Biochemist: The target is Chromobox protein like protein 1 from Cyphomyrmex costatus: MKDDNTIQGFKRELEADKILGSADDNGNLMYLMQWKGTDIVDMVPASEANVKCPQIVIRFYEKRITWKRVKIRP
The starting design is a 71-residue minibinder: MDKEGEELLREAEELIERGGENFAKEAAKIAEKLEKIFEEKGLEPVTDEPVSPEGLFFAYYILLRRMLEEQ

The predicted pose of the binder on its target:
Amino acid sequence: MKDDNTIQGFKRELEADKILGSADDNGNLMYLMQWKGTDIVDMVPASEANVKCPQIVIRFYEKRITWKRVKIRP
Amino acid sequence: MDKEGEELLREAEELIERGGENFAKEAAKIAEKLEKIFEEKGLEPVTDEPVSPEGLFFAYYILLRRMLEEQ
């Protein structure tokens, strides 16, 4: 039946808490998502998370992306 | 960075709120425009995370937001 071993990710109907990391799965970016109210962590497609909880994704990148100045000299 | 940057920020925020099936495609278009702006400014993102087109979009969005807030 559809809700047994396939209940994971956004199908849990839980609120996303934070992304713990990311991984590339054969060109398909995945996020390791922690869910509010539980210790549950599972992998979700980035394409789904980017749409369903973009602020969680933004928070994740804010802490992990830095910027550097590339010198431009004549 | 003035008018064009503000318009791109608005577009990015609208896409983030709207989401939708075309998110990745629309995000890539905005990131491409932002990439050119930041290249002209000599800025590039650095991260240890795997980077997808969506990750680049968020990186440039965050940087753009910061720059415009400082003005």
How does it sit?

Structural biologist: The binder's strand around Glu44 and Val46 pairs with target Thr66 and Lys68. Its third helix lays Phe58 and Ile62 against target Ile58 and Tyr61, while the intervening loop reaches target Ser22, Leu29 and Arg64. All structures and effects of sequence changes are computed predictions, not measurements.

Biochemist: Call the best design so far the template. Is E39A+K41E+F58K+A59I neutral for binding?

Structural biologist: No, it's predicted to be very detrimental. No reliable bound arrangement emerges. Binder Lys58 may put a charge against hydrophobic target Val57 and Ile58, though that replacement isn't isolated.

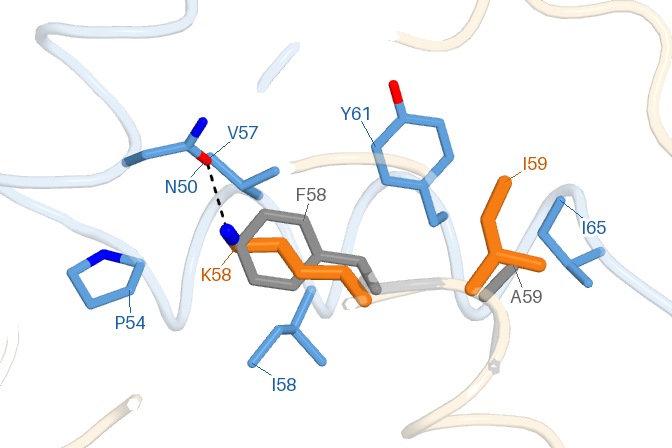
F58K+A59I near target Val57, Ile58 and Ile65, with old side chains gray, new ones orange and target residues blue. These views use one predicted model apiece and draw its polar contacts as dashes; the discussion ignores those that don't recur across predictions.

Biochemist: Is T47I+F58M+R66M likely to hurt?

Structural biologist: Yes, badly, and the mutant's predicted placement is uncertain. Losing binder Thr47's hydrogen bond to target Arg64's backbone, or binder Arg66's contact with target Trp67, might contribute.

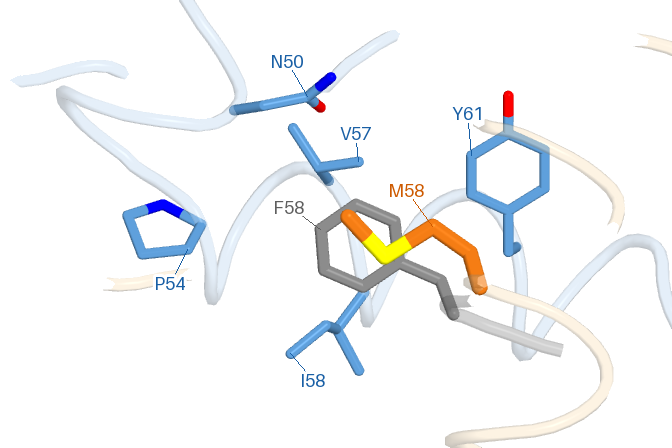
F58M near target Val57, Ile58 and Tyr61.

Biochemist: Does L43Y+E49D+R66E gain or lose affinity?

Structural biologist: Neither, by prediction. The shorter binder Asp49 keeps the salt bridge to target Arg64 but releases target Ser22, which bonds to binder Pro50's backbone instead. Binder Glu66 leaves target Trp67.

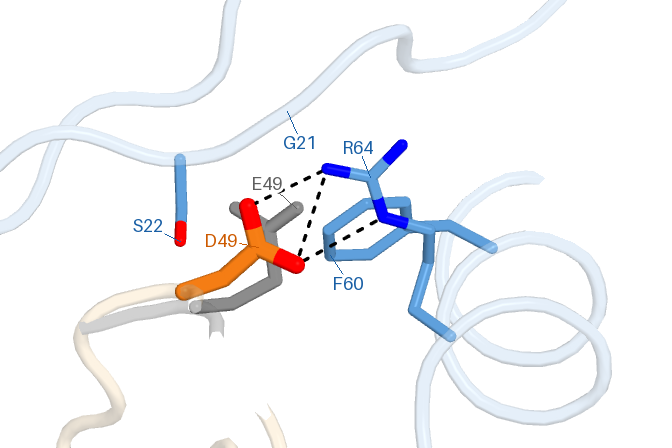
E49D near target Ser22, Phe60 and Arg64.

Biochemist: P50Y+A59D+Y61L: better, worse or tie?

Structural biologist: Far worse, with no dependable predicted complex. Binder Ala59 rests against target Ile65, so aspartate there plausibly buries an unpaired charge, though the other replacements could contribute.

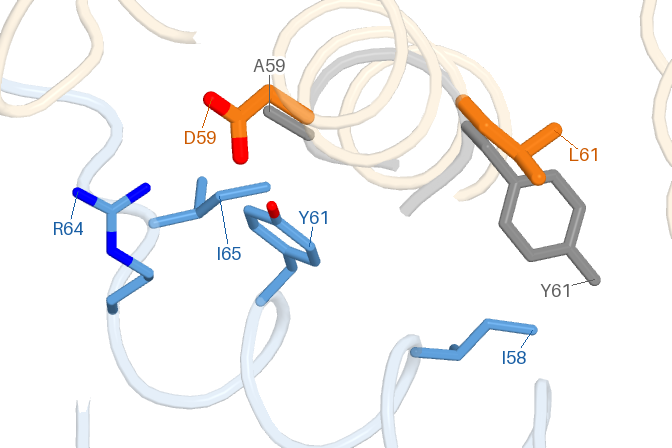
A59D+Y61L near target Ile58, Tyr61 and Ile65.

Biochemist: Does E40R+S52F+A59I+M67F affect binding?

Structural biologist: It seems to: predicted binding improves, making this the template. In the binder's loop, Phe52 spreads across target Asp24, Gly27 and Leu29, where serine meets only Leu29. Binder Ile59 reaches target Tyr61 as well as Ile65. Binder Arg40 and Phe67 make little or no contact, so the added packing is the likelier cause.

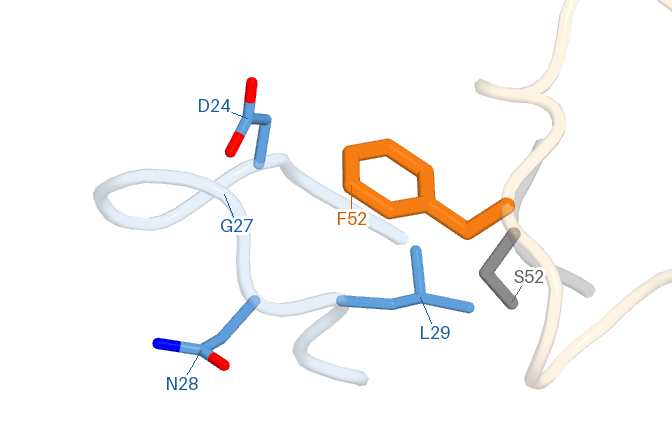
S52F near target Asp24, Gly27 and Leu29.

Biochemist: Is L43I+G55N neutral?

Structural biologist: No, it's predicted to be beneficial, and both replacements carry forward. In the binder's third helix, Gly55 only grazes target Leu29 and Tyr61; asparagine nestles against both and hydrogen-bonds to the tyrosine. On the strand, binder Ile43 touches target Trp67 besides Arg69. Either could help.

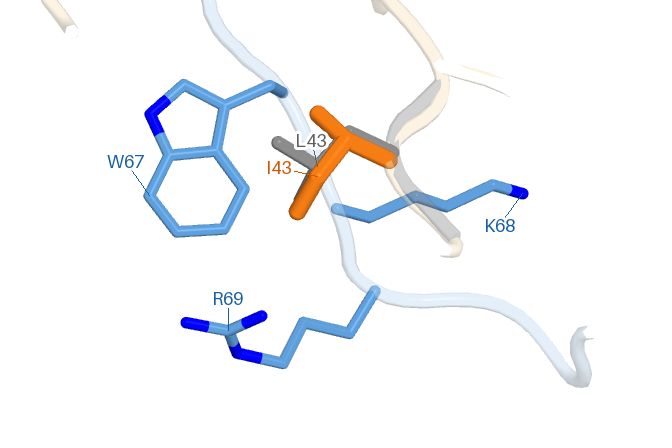
L43I near target Trp67 and Arg69.

Biochemist: Would R18K+I43L+F52N hurt the interaction?

Structural biologist: Yes, it's expected to. Binder Leu43 keeps the same partners and Lys18 has none, but Asn52 gives up target Asp24 and Gly27. That suggests the ring's broad surface matters.

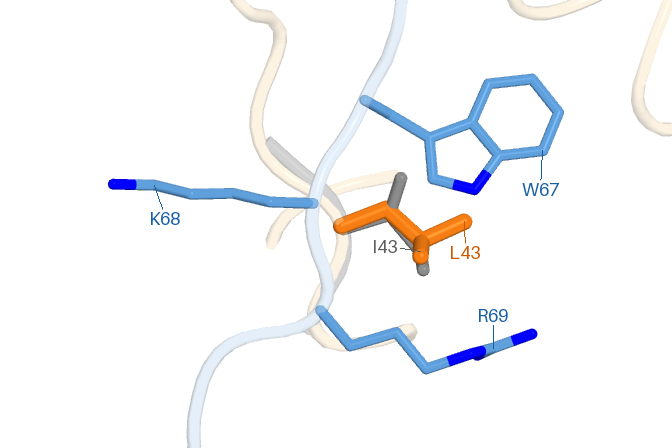
I43L near target Trp67 and Arg69.

Biochemist: Should E6V+A24P+K33R gain or lose affinity?

Structural biologist: It's predicted to gain, and becomes the template. These positions in the binder's first two helices make no lasting target contact before or after. Elsewhere, binder Phe58 picks up target Tyr61, and binder Ile62 target Ile65, but the contacts don't explain how the replacements help.

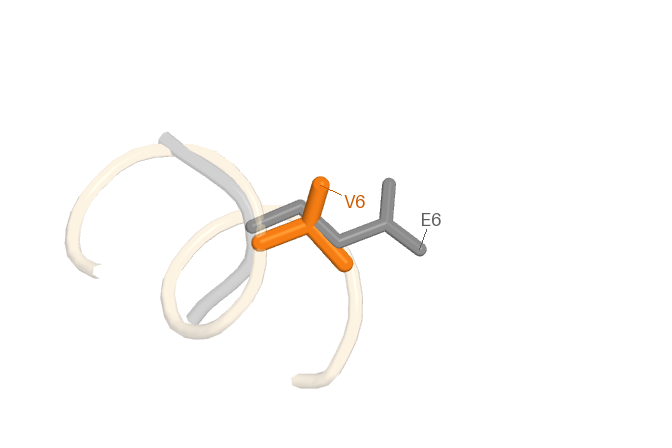
E6V, with no target residue close enough to draw.

Biochemist: How would you tag E49V+F52L+I62W?

Structural biologist: A predicted tie, so the template stays. Binder Val49 loses the polar links to target Ser22 and Arg64, and binder Leu52 loses target Gly27. Binder Trp62 adds packing against target Ile58 and a hydrogen bond to its backbone, perhaps compensating.

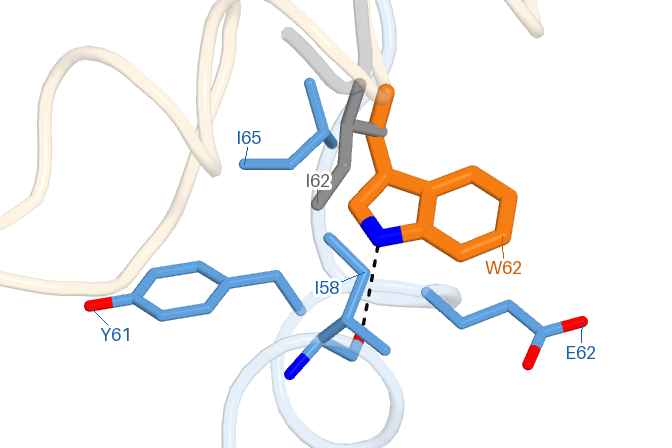
I62W near target Ile58, Tyr61, Glu62 and Ile65.

Biochemist: Tell me whether Y61W+R65E affects binding.

Structural biologist: Predicted binding weakens sharply. Binder Arg65 forms a salt bridge with target Glu62; glutamate instead sets two negative charges side by side. Binder Trp61 still meets target Ile58, but may share the blame.

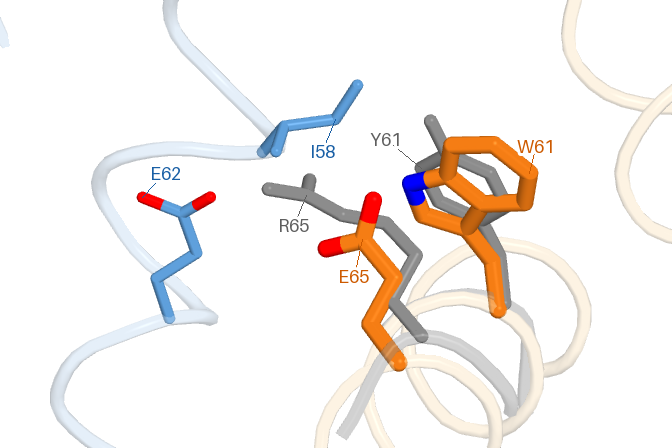
Y61W+R65E near target Ile58 and Glu62.

Biochemist: Is E44D+T47E+I59L a neutral change?

Structural biologist: No, it's strongly detrimental in the prediction. Binder Leu59 retains target Ile65, but the strand loses its backbone bonds to target Thr66, Lys68 and Val70, and binder Glu47 drops the bond to target Arg64. Aspartate's poor fit in strands may contribute.

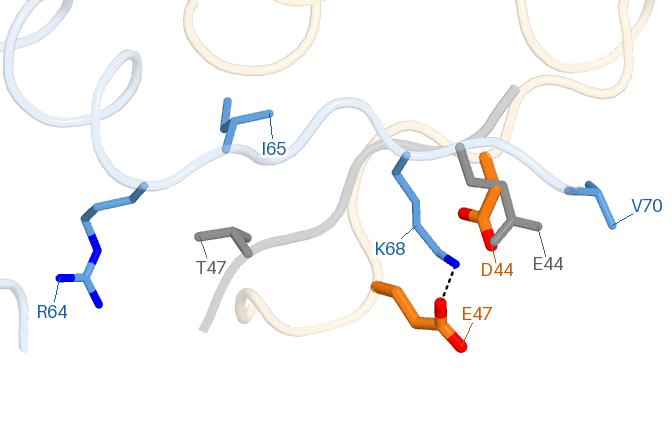
E44D+T47E near target Arg64, Lys68 and Val70.

Biochemist: Is I16Y+F23Y+Y61L+L63V likely to do harm?

Structural biologist: No, the modelled interaction stays about the same. Each replacement keeps its partners among target Val51, Pro54, Ile58 and Trp67, suggesting these hydrophobic contacts accept several shapes.

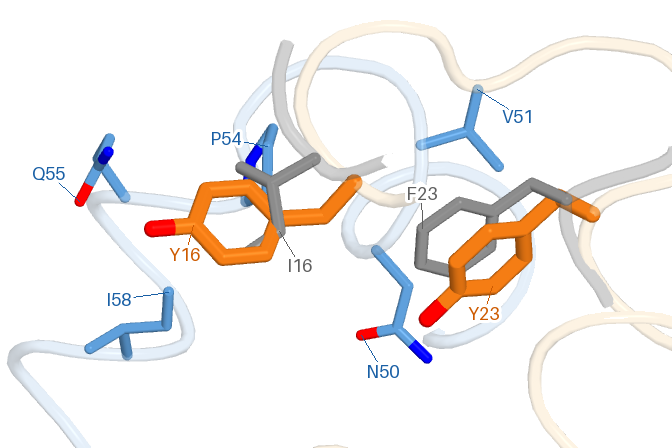
I16Y+F23Y near target Val51, Pro54 and Ile58.

Biochemist: Does affinity rise or fall with G20M+Y61W?

Structural biologist: It's expected to fall steeply. Binder loop position 20 still only brushes target Val51. Binder Trp61 stays on target Ile58, but binder Ile16 loses that residue. Both Trp61 mutants fare badly, so the larger ring may crowd this patch, though neither isolates it.

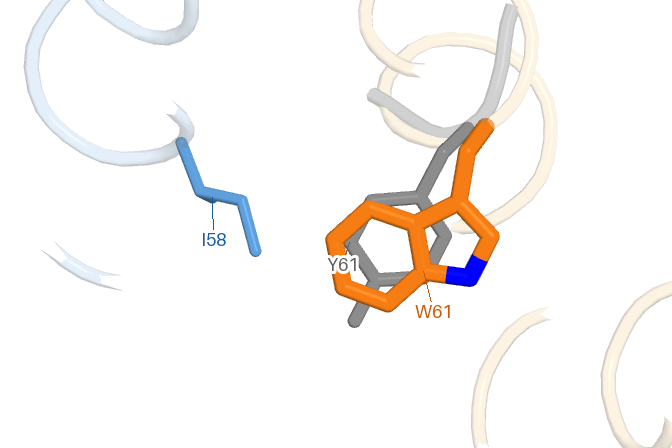
Y61W near target Ile58.

Biochemist: Better, worse or tie for E44M+V46N+E49W?

Structural biologist: Much worse, as computed. The strand's backbone pairing survives, but the side chains at binder positions 44 and 46 leave target Lys68. Binder Trp49 forfeits target Ser22 and Arg64, and binder Thr47's hydrogen bond disappears. Pairing alone seems insufficient.

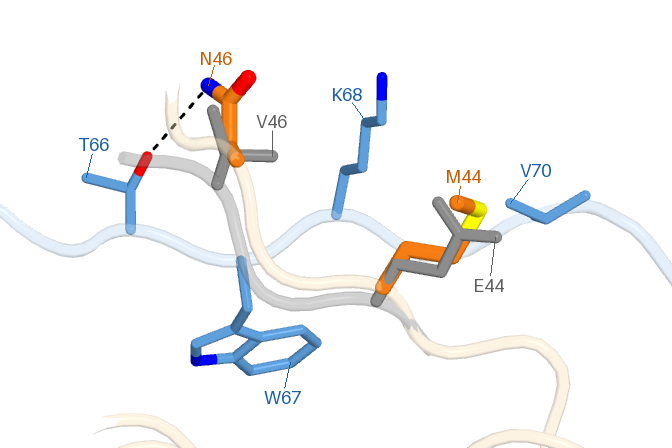
E44M+V46N near target Thr66, Trp67 and Lys68.

Biochemist: Does D48G+E49G+I59A+F67M alter binding?

Structural biologist: Apparently: modelled binding weakens greatly. Binder Ala59 still meets target Ile65, but binder Gly49 abandons target Phe60, Tyr61 and Arg64, and binder Thr47's bond goes again. Adjacent glycines may also slacken the loop.

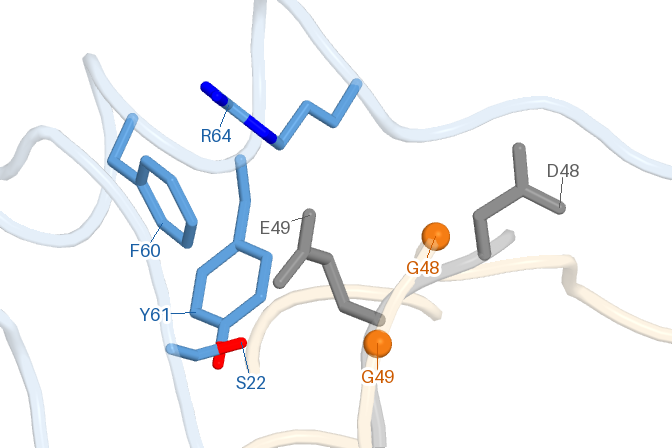
D48G+E49G near target Ser22, Phe60 and Arg64.

Biochemist: Is K41Q+E44L+E49Q+F58M neutral?

Structural biologist: Yes, it's predicted to be. Binder Leu44 preserves the pairing, and binder Gln41 adds a backbone bond to target Arg69. Binder Gln49 keeps glutamate's partners without the salt bridge, so the charge looks dispensable. Binder Met58 still covers target Pro54, Val57 and Ile58, suggesting methionine alone doesn't explain the earlier F58M mutant's loss.

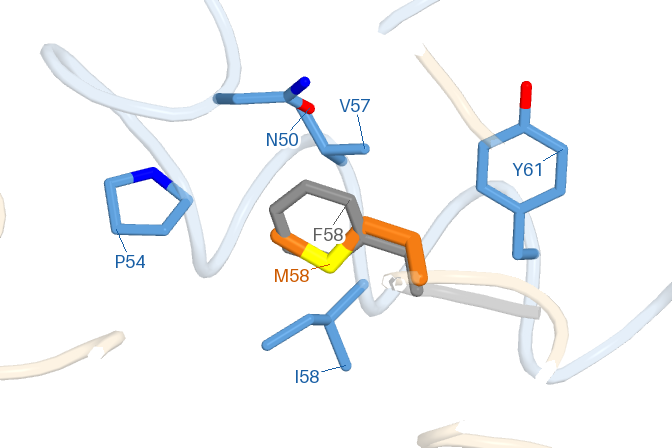
F58M near target Pro54, Val57 and Ile58.

Biochemist: Would F23M+Y61L+R65N hurt?

Structural biologist: Yes, the prediction is worse. Binder Met23 shifts from target Val51 to Pro54, binder Leu61 scarcely reaches target Ile58, and binder Asn65 loses the bridge to target Glu62. Earlier ties accommodate Y61L or the bridge's loss, so the cost may be cumulative.

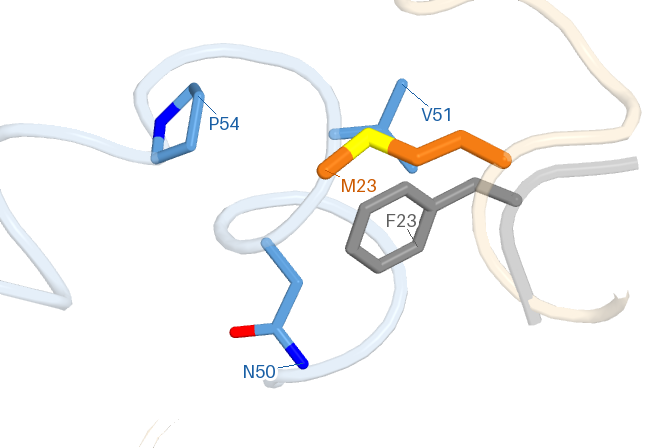
F23M near target Val51 and Pro54.

Biochemist: Which design comes out best?

Structural biologist: The template carrying E6V+A24P+K33R+E40R+L43I+S52F+G55N+A59I+M67F, predicted to be far better than the start, with a confidently modelled interface: MDKEGVELLREAEELIERGGENFPKEAAKIAERLEKIFERKGIEPVTDEPVFPENLFFIYYILLRRFLEEQ

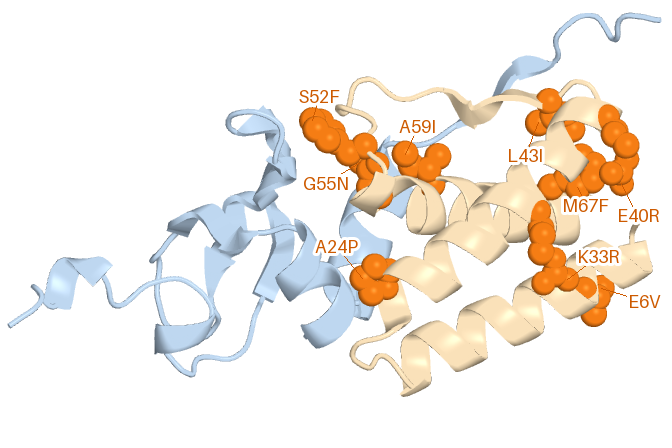
The final complex, with the target pale blue, the binder pale orange and side chains differing from the start as orange spheres.

Biochemist: What does this target want from a binder?

Structural biologist: The predictions favor a paired strand along target Thr66 to Val70, with binder Val46 and a strand-compatible residue at 44, followed by hydrogen-bonding Thr47. In the binder's loop, they favor glutamate or glutamine at 49 and a sizeable hydrophobe at 52. Its third helix does best with Asn55 bonding to target Tyr61, hydrophobes at 58, 59 and 62 covering the target's Pro54 to Ile65 surface, and Arg65 opposite target Glu62.

They argue against charge at binder positions 58 and 59, tryptophan at 61, glutamate at 65, aspartate at 44 and paired glycines at 48 and 49. Each preference is inferred from replacements made in combination.